# Substitutions in a minibinder against a SocA domain-containing antitoxin

Target sequence: MEVDKIEAFDYMLHLFEEWRDNHETIKGKPFPKLTAMKLLFLAAAPKKDGGDDLLDIFDNFYAMPYGPVESDVYNAMCEDKLPSFSVKYRSIEPREGAEPYNAKRYNCKLYHRVRNAVNDLREKNEKLVLLNAFELVEITHRWSSWDRAMDFAEFMKQLSAKMSIDSIRDSSKIFDLK

Starting binder sequence: MKYTMEEILERAGLDPSELDEDNKNPKLLSLKKFLKRMRKVIEEGGEITDELLDLFEDFAKDFIDLVR

Predicted structure:
Amino acid sequence: MEVDKIEAFDYMLHLFEEWRDNHETIKGKPFPKLTAMKLLFLAAAPKKDGGDDLLDIFDNFYAMPYGPVESDVYNAMCEDKLPSFSVKYRSIEPREGAEPYNAKRYNCKLYHRVRNAVNDLREKNEKLVLLNAFELVEITHRWSSWDRAMDFAEFMKQLSAKMSIDSIRDSSKIFDLK
Amino acid sequence: MKYTMEEILERAGLDPSELDEDNKNPKLLSLKKFLKRMRKVIEEGGEITDELLDLFEDFAKDFIDLVR
Repeated sequence: MEVDKIEAFDYMLHLFEEWRDNHETIKGKPFPKLTAMKLLFLAAAPKKDGGDDLLDIFDNFYAMPYGPVESDVYNAMCEDKLPSFSVKYRSIEPREGAEPYNAKRYNCKLYHRVRNAVNDLREKNEKLVLLNAFELVEITHRWSSWDRAMDFAEFMKQLSAKMSIDSIRDSSKIFDLK
Repeated sequence: MKYTMEEILERAGLDPSELDEDNKNPKLLSLKKFLKRMRKVIEEGGEITDELLDLFEDFAKDFIDLVR
């Protein structure tokens, strides 16, 4: 489970980099850790009209004031555990010495599911990667599962609470961005 | 353990004047909403975990880089 989670996220970052590279306004600019975590939630959550979701893989989301955070992925980034990337300060960078990205290597069911999730998100939201992290946070705040978990956290005098997979699946679906 | 708002702002490198109600910068709205929630938790005797504070520092510093 955790090994699959880290490998899945590592591949997802390659897909996010390819997506970002298609936009001249952000091509070559730093890829913030916060941005990647928000895109992870939006890619992993169920889409309108029924695709698969990745919540069997990314099963540890917590609602926080800056939106949903997958705690295992966050910790893996902080502990420098991603095979293809490292985190320098607050940005994700290619790991020195890692093998060059080869899309053909990502050819099993796990990686197909990740690719489909990112492609489904991108197809309806091509310009999503142009948003800064705080604009993405505001989008994630529209998810009722986040809002309900934050209400529970507030009742418990805390700033975070776990978002159940069922709650995320029952929430409002992703919307179209221009 | 327990953090004051002053300690939280200091760790994030935030100037309290940037958070004044007179500052109408729309890019600061998200940060102000977060700090309002955090202040409420602290005033009600709640605790902020080290993980959440680390995340806040990351977010605040990225935000500062964006708006300054």

The target was a type II toxin-antitoxin system antitoxin SocA domain-containing protein from Bacteroidales, and the binder was a 68-residue minibinder. All structures and changes in binding described here were predicted, not measured.

The binder engaged mainly through helices 3 and 4. They covered a largely hydrophobic surface formed by target M64, P65, Y66, V69 and Y74, and reached further patches at target L159 and F134. Target K33, R90, E138 and E154 supplied salt bridges. Each round tested substitutions in the binder against the best design so far, called the reference.

## Helix 4 and its polar partners

Round 1 tested K61→D, at a helix 4 lysine that lay against target R90. When it was introduced, predicted binding was weakened, and the starting design remained the reference. The variant could not be placed reliably on the target, so no structural explanation was available.

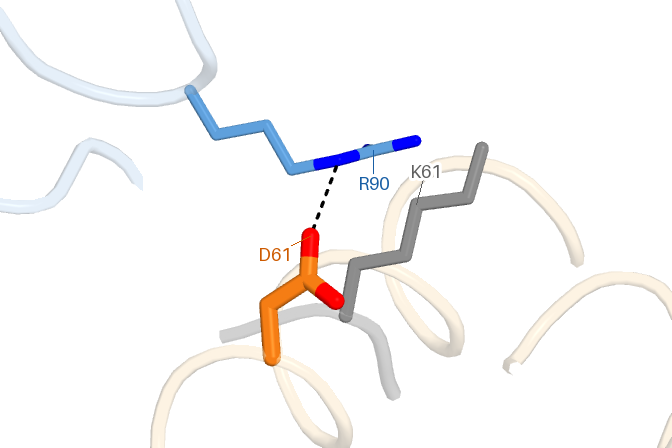
K61→D beside target R90, with the old side chain in gray, the new one in orange and the target in blue. In every panel, a dashed line is a polar contact in that particular model; the text goes by what most predictions agree on, which may be fewer bonds.

Round 2 combined K27→I + F59→Y. K27, in helix 3, had no consistent partner, while F59, in helix 4, touched target L34 and Y66. The model expected binding to rise sharply, and the pair entered the reference. I27 rested on target F134, Y59 hydrogen-bonded to target K38 and the Y66 backbone, and binder S30 and L31 gained hydrogen bonds to target Y66. Added hydrophobic cover and polar pairing may both have helped, but their effects were not separated.

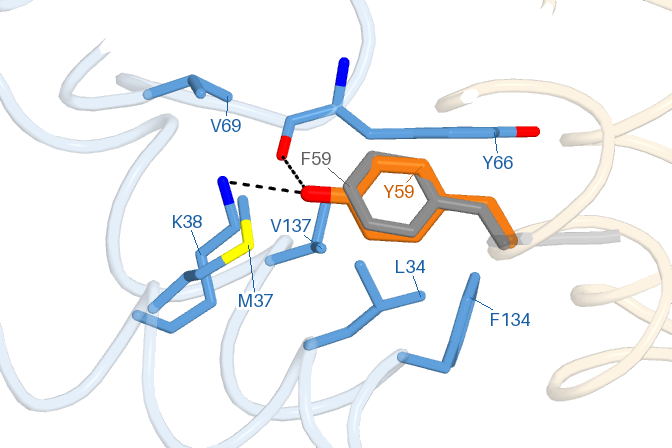
F59→Y among target L34, K38, Y66 and F134.

In round 3, D58→K replaced an aspartate that formed a salt bridge with target K33, touched L34 and hydrogen-bonded to Y74. The substitution strongly destabilized the modelled complex and was dropped. The binder shifted, with K58 meeting target Y74, N75 and C78. Charge reversal probably turned attraction to target K33 into repulsion.

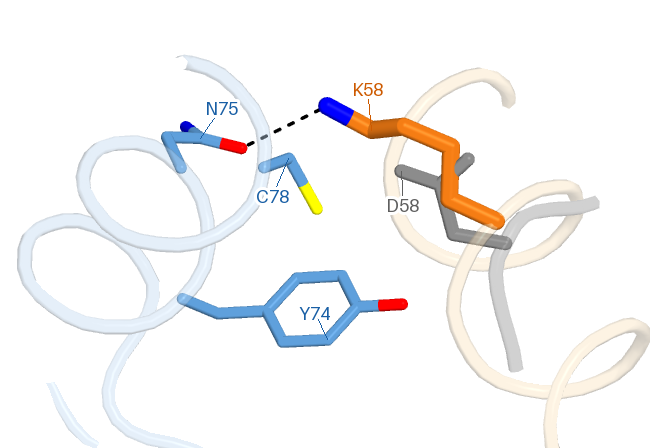
D58→K near target Y74, N75 and C78, with the old binder laid onto the new pose.

Round 4 paired D20→N + E51→M. D20, in helix 2, made no lasting contact, and E51, in helix 4, hydrogen-bonded to target S71 and lay against Y74. With both introduced, predicted binding was essentially unchanged, and the reference stood. N20 stayed unengaged, while M51 touched target M64, S71 and Y74. Extra nonpolar contact may have offset the lost hydrogen bond.

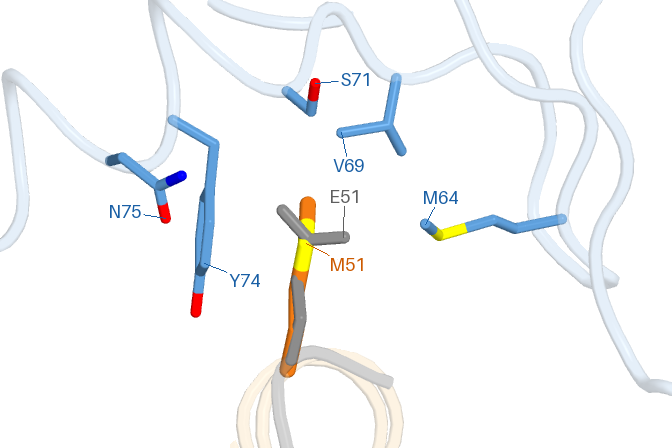
E51→M with target M64, S71 and Y74.

Round 5 made D65→W, late in helix 4, where the aspartate paired with target R90. The model expected binding to fall, so D65 was kept. The tryptophan found no stable partner, which suggested that a salt bridge had been given up for little return.

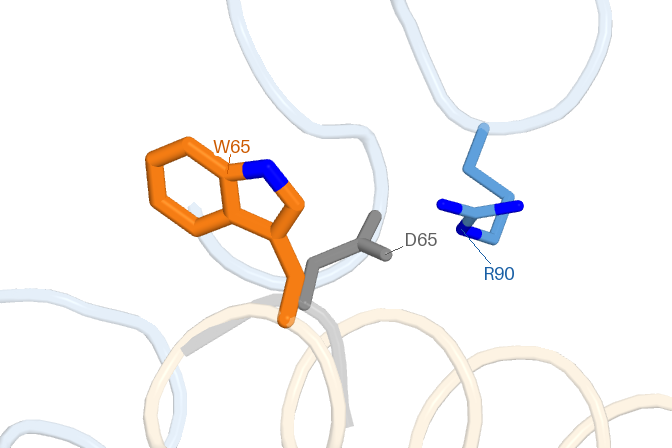
D65→W beside target R90.

## The surface around target Y66

Round 6 tested L52→E, at a helix 4 leucine resting on target L159. The substitution stabilized the computed complex and was carried forward. E52 still touched target L159 and added hydrogen bonds to target S160 and, through its own backbone, Y66. Helix 3 traded its hydrogen bonds to target Y66 for contacts with P65, F134 and L159. Glutamate plausibly suited the site because its methylenes preserved packing while its tip reached a polar partner.

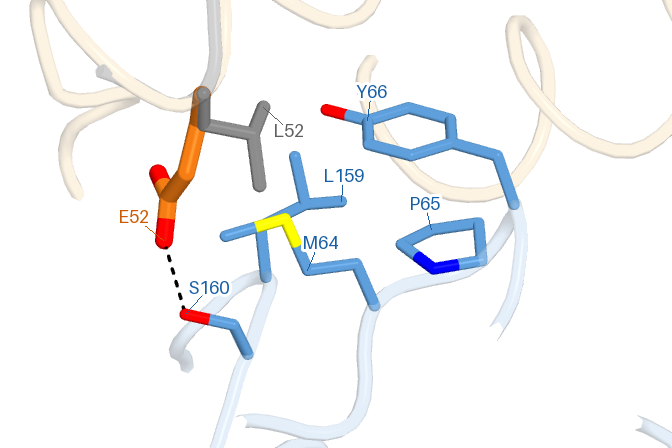
L52→E among target M64, Y66, L159 and S160.

Round 7 joined Y59→F + K61→D. Y59 contacted target L34, K38, Y66 and V137, with a hydrogen bond to K38, and K61 lay against target R90. Introducing the pair left predicted binding about the same, and neither was retained. F59 kept the packing without the hydrogen bond, while D61 hydrogen-bonded to target Y89 and, through its backbone, R90. The contrast with round 1 could have reflected the altered reference or the accompanying substitution.

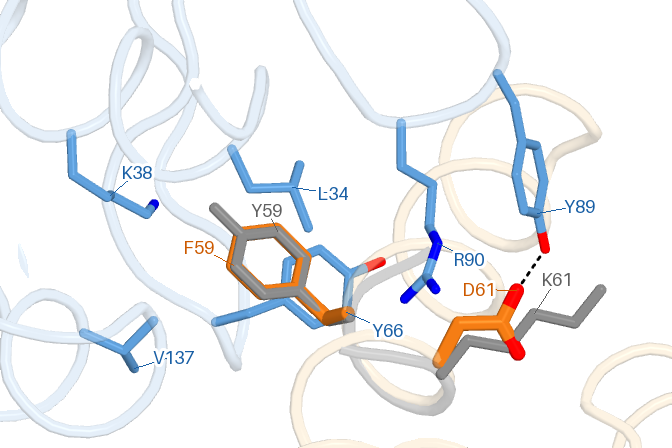
Y59→F + K61→D with target L34, K38, Y66, Y89 and R90.

Round 8 tested S30→V + Y59→F, combining the same tyrosine substitution with one at a helix 3 serine touching target F134. The model expected binding to hold, and the reference was unchanged. V30 still met target F134, and F59 again preserved the ring's contacts. Together, these rounds suggested that the Y59 hydroxyl was dispensable, although its removal was never tested alone.

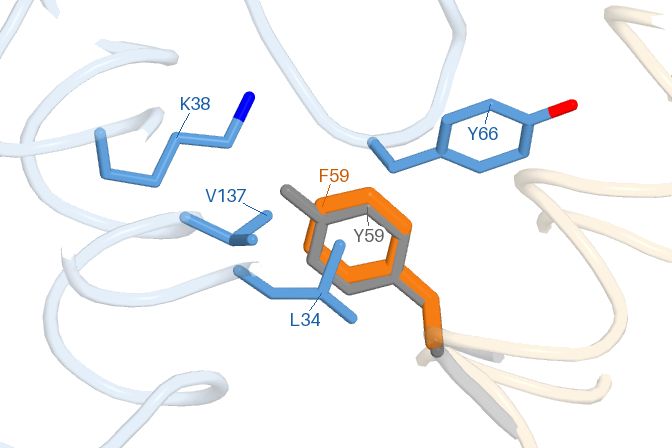
Y59→F among target L34, K38, Y66 and V137.

In round 9, L55→F enlarged a helix 4 leucine nestled among target M64, Y66, V69 and Y74. It destabilized the predicted complex and was set aside. F55 had the same neighbours, but binder R37 left target P65 and L159, and binder E52 lost its backbone hydrogen bond. The ring may have been too bulky to fit without disturbing nearby contacts.

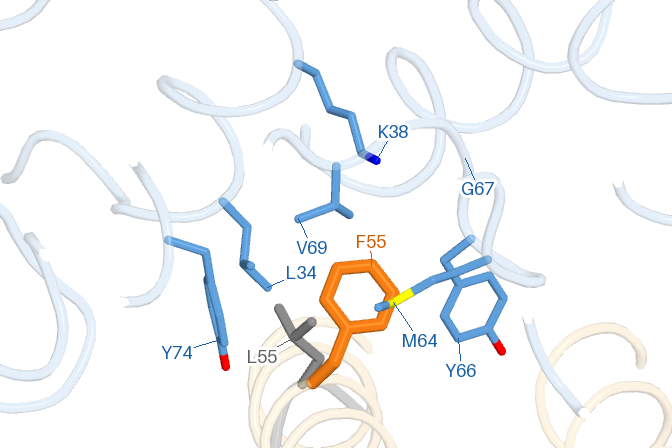
L55→F among target M64, Y66, V69 and Y74.

## Target F134 and the salt bridges

Round 10 introduced F63→H, where the helix 4 phenylalanine lay on target A133, F134 and V137. Predicted binding improved, and this variant became the reference. H63 contacted target N132, A133 and F134 and hydrogen-bonded to the F134 backbone. Elsewhere, binder F34 reached target H141 and binder E51 and E52 reached target M64, although Y59 lost its bond to target K38. A compact polar ring probably fitted well because it could both pack and satisfy a backbone group.

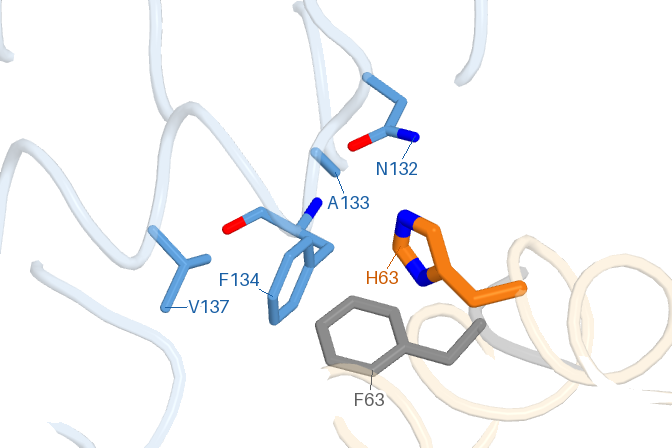
F63→H with target N132, A133, F134 and V137.

Round 11 tested P26→Y + H63→Y, replacing that histidine and a helix 3 proline that also touched target F134. The model expected binding to fall steeply, and both were discarded. Y26 had no consistent contact, and Y63 touched only target F134, without the backbone hydrogen bond. The patch may have favored smaller rings, but either substitution could have caused the loss.

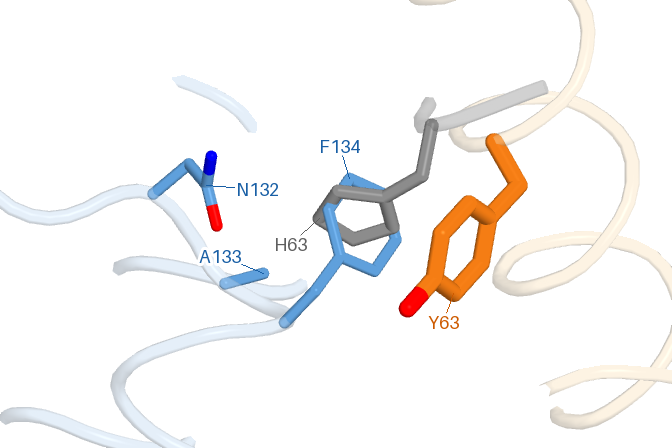
H63→Y beside target N132, A133 and F134.

Round 12 made D54→S, at a helix 4 aspartate that paired with target K33 and hydrogen-bonded to Y74. The computed stability of the complex was essentially unchanged, so D54 stayed. S54 lost the salt bridge but kept its hold on target Y74, to which binder D58 gained a hydrogen bond. The charge was possibly redundant, since D58 also paired with target K33.

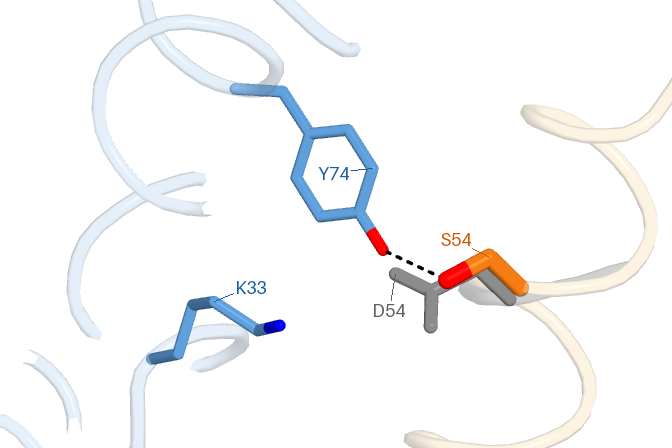
D54→S with target K33 and Y74.

In round 13, D62→M replaced a helix 4 aspartate salt-bridged to target R90. It greatly destabilized the modelled complex and was not kept. M62 lay against target L34, A133 and F134, while binder P26 and I27 lost contact with F134. The new packing apparently could not make up for the missing charge pair and the disturbance to helix 3.

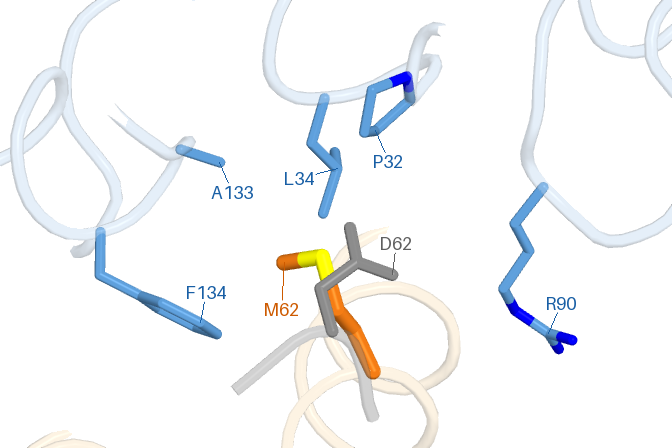
D62→M among target L34, R90, A133 and F134.

## The early turns of helix 4

Round 14 tested L53→W, at a leucine that only grazed target Y66. When it was introduced, predicted binding was much weakened, and L53 was retained. W53 made no lasting target contact, and binder R37 and I48 came away from target L159. Direct contacts did not explain so large an effect, though the indole may have disrupted the binder's own packing.

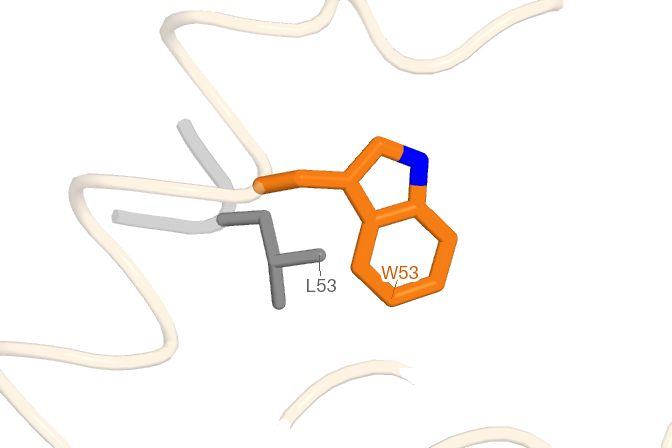
L53→W, with no target residue close enough to be drawn.

Round 15 made F56→I, at a phenylalanine resting against target Y66. The model expected binding to drop sharply, and the reference stood. I56 touched target L159 instead, and binder F34, R37 and E51 lost contacts with target H141, L159 and M64, respectively. A branched aliphatic side chain seemed unable to replace the contact between aromatic rings.

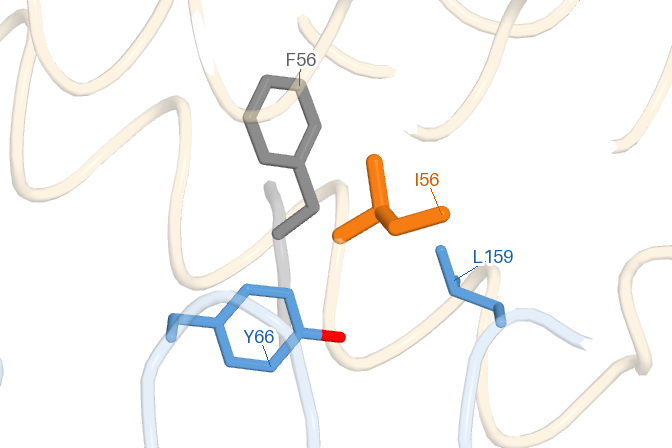
F56→I with target Y66 and L159.

Round 16 tried F56→V, placing a smaller residue at the same contact with target Y66. This also strongly destabilized the predicted complex, and F56 was kept. V56 scarcely reached target Y66, and the same surrounding contacts were lost. Both variants implied that hydrophobicity alone was insufficient, and the lower helix propensity of β-branched residues may have added to the cost.

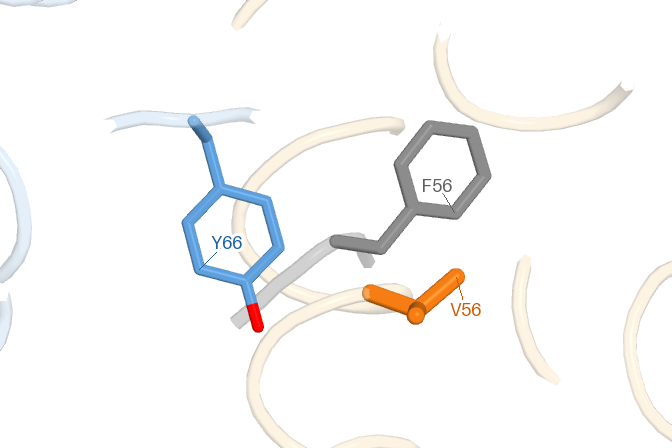
F56→V beside target Y66.

Round 17 tested E51→L, where the glutamate touched target M64 and Y74 and hydrogen-bonded to S71. With leucine introduced, predicted binding was weakened, and E51 remained. L51 kept the nonpolar contacts but no longer met target S71. Methionine had still touched that serine in round 4, so length and flexibility may have mattered more than charge.

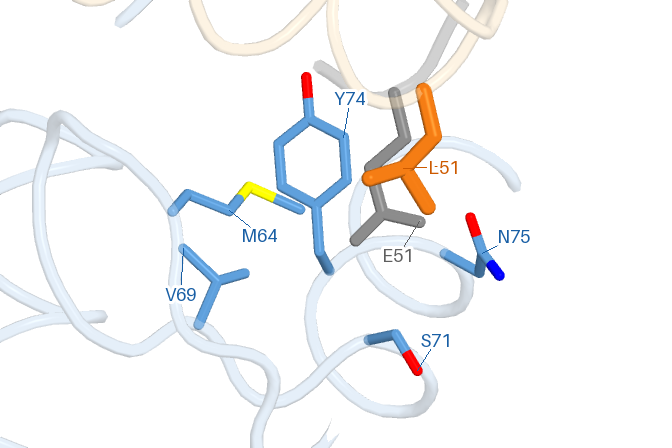
E51→L among target M64, S71 and Y74.

## The interface as a whole

The best design was the round 10 variant, carrying K27→I + L52→E + F59→Y + F63→H. Its predicted binding was far better than that of the start, and its interface was modelled with confidence.

Final binder sequence: MKYTMEEILERAGLDPSELDEDNKNPILLSLKKFLKRMRKVIEEGGEITDEELDLFEDYAKDHIDLVR

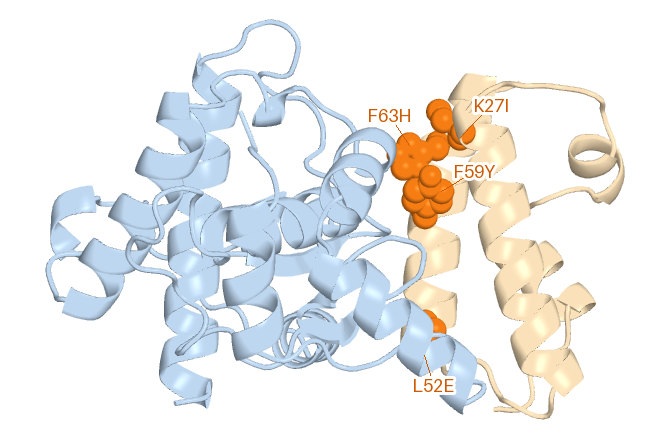
The whole final complex, with the target in pale blue, the binder in pale orange and the side chains that differ from the start as orange spheres.

The predictions favored a closely fitted hydrophobic centre, with leucine at binder position 55 and an aromatic ring at 56 against target Y66. Either tyrosine or phenylalanine appeared acceptable at 59. Binder P26, I27 and S30 covered target F134, while binder M38, V41 and I48 covered target L159. Around this centre, the model preferred side chains that both packed and hydrogen-bonded: glutamate at 52 toward target S160, and histidine at 63 toward the target F134 backbone. It also favored a long, flexible residue at 51, and acidic residues at 58, facing target K33, and at 62 and 65, near target R90.

The predictions argued against reversing the charge at binder position 58, replacing the acids at 62 or 65 with hydrophobic residues, adding bulk at 53 or 55, using β-branched residues at 56, and placing tyrosines at 26 and 63 together.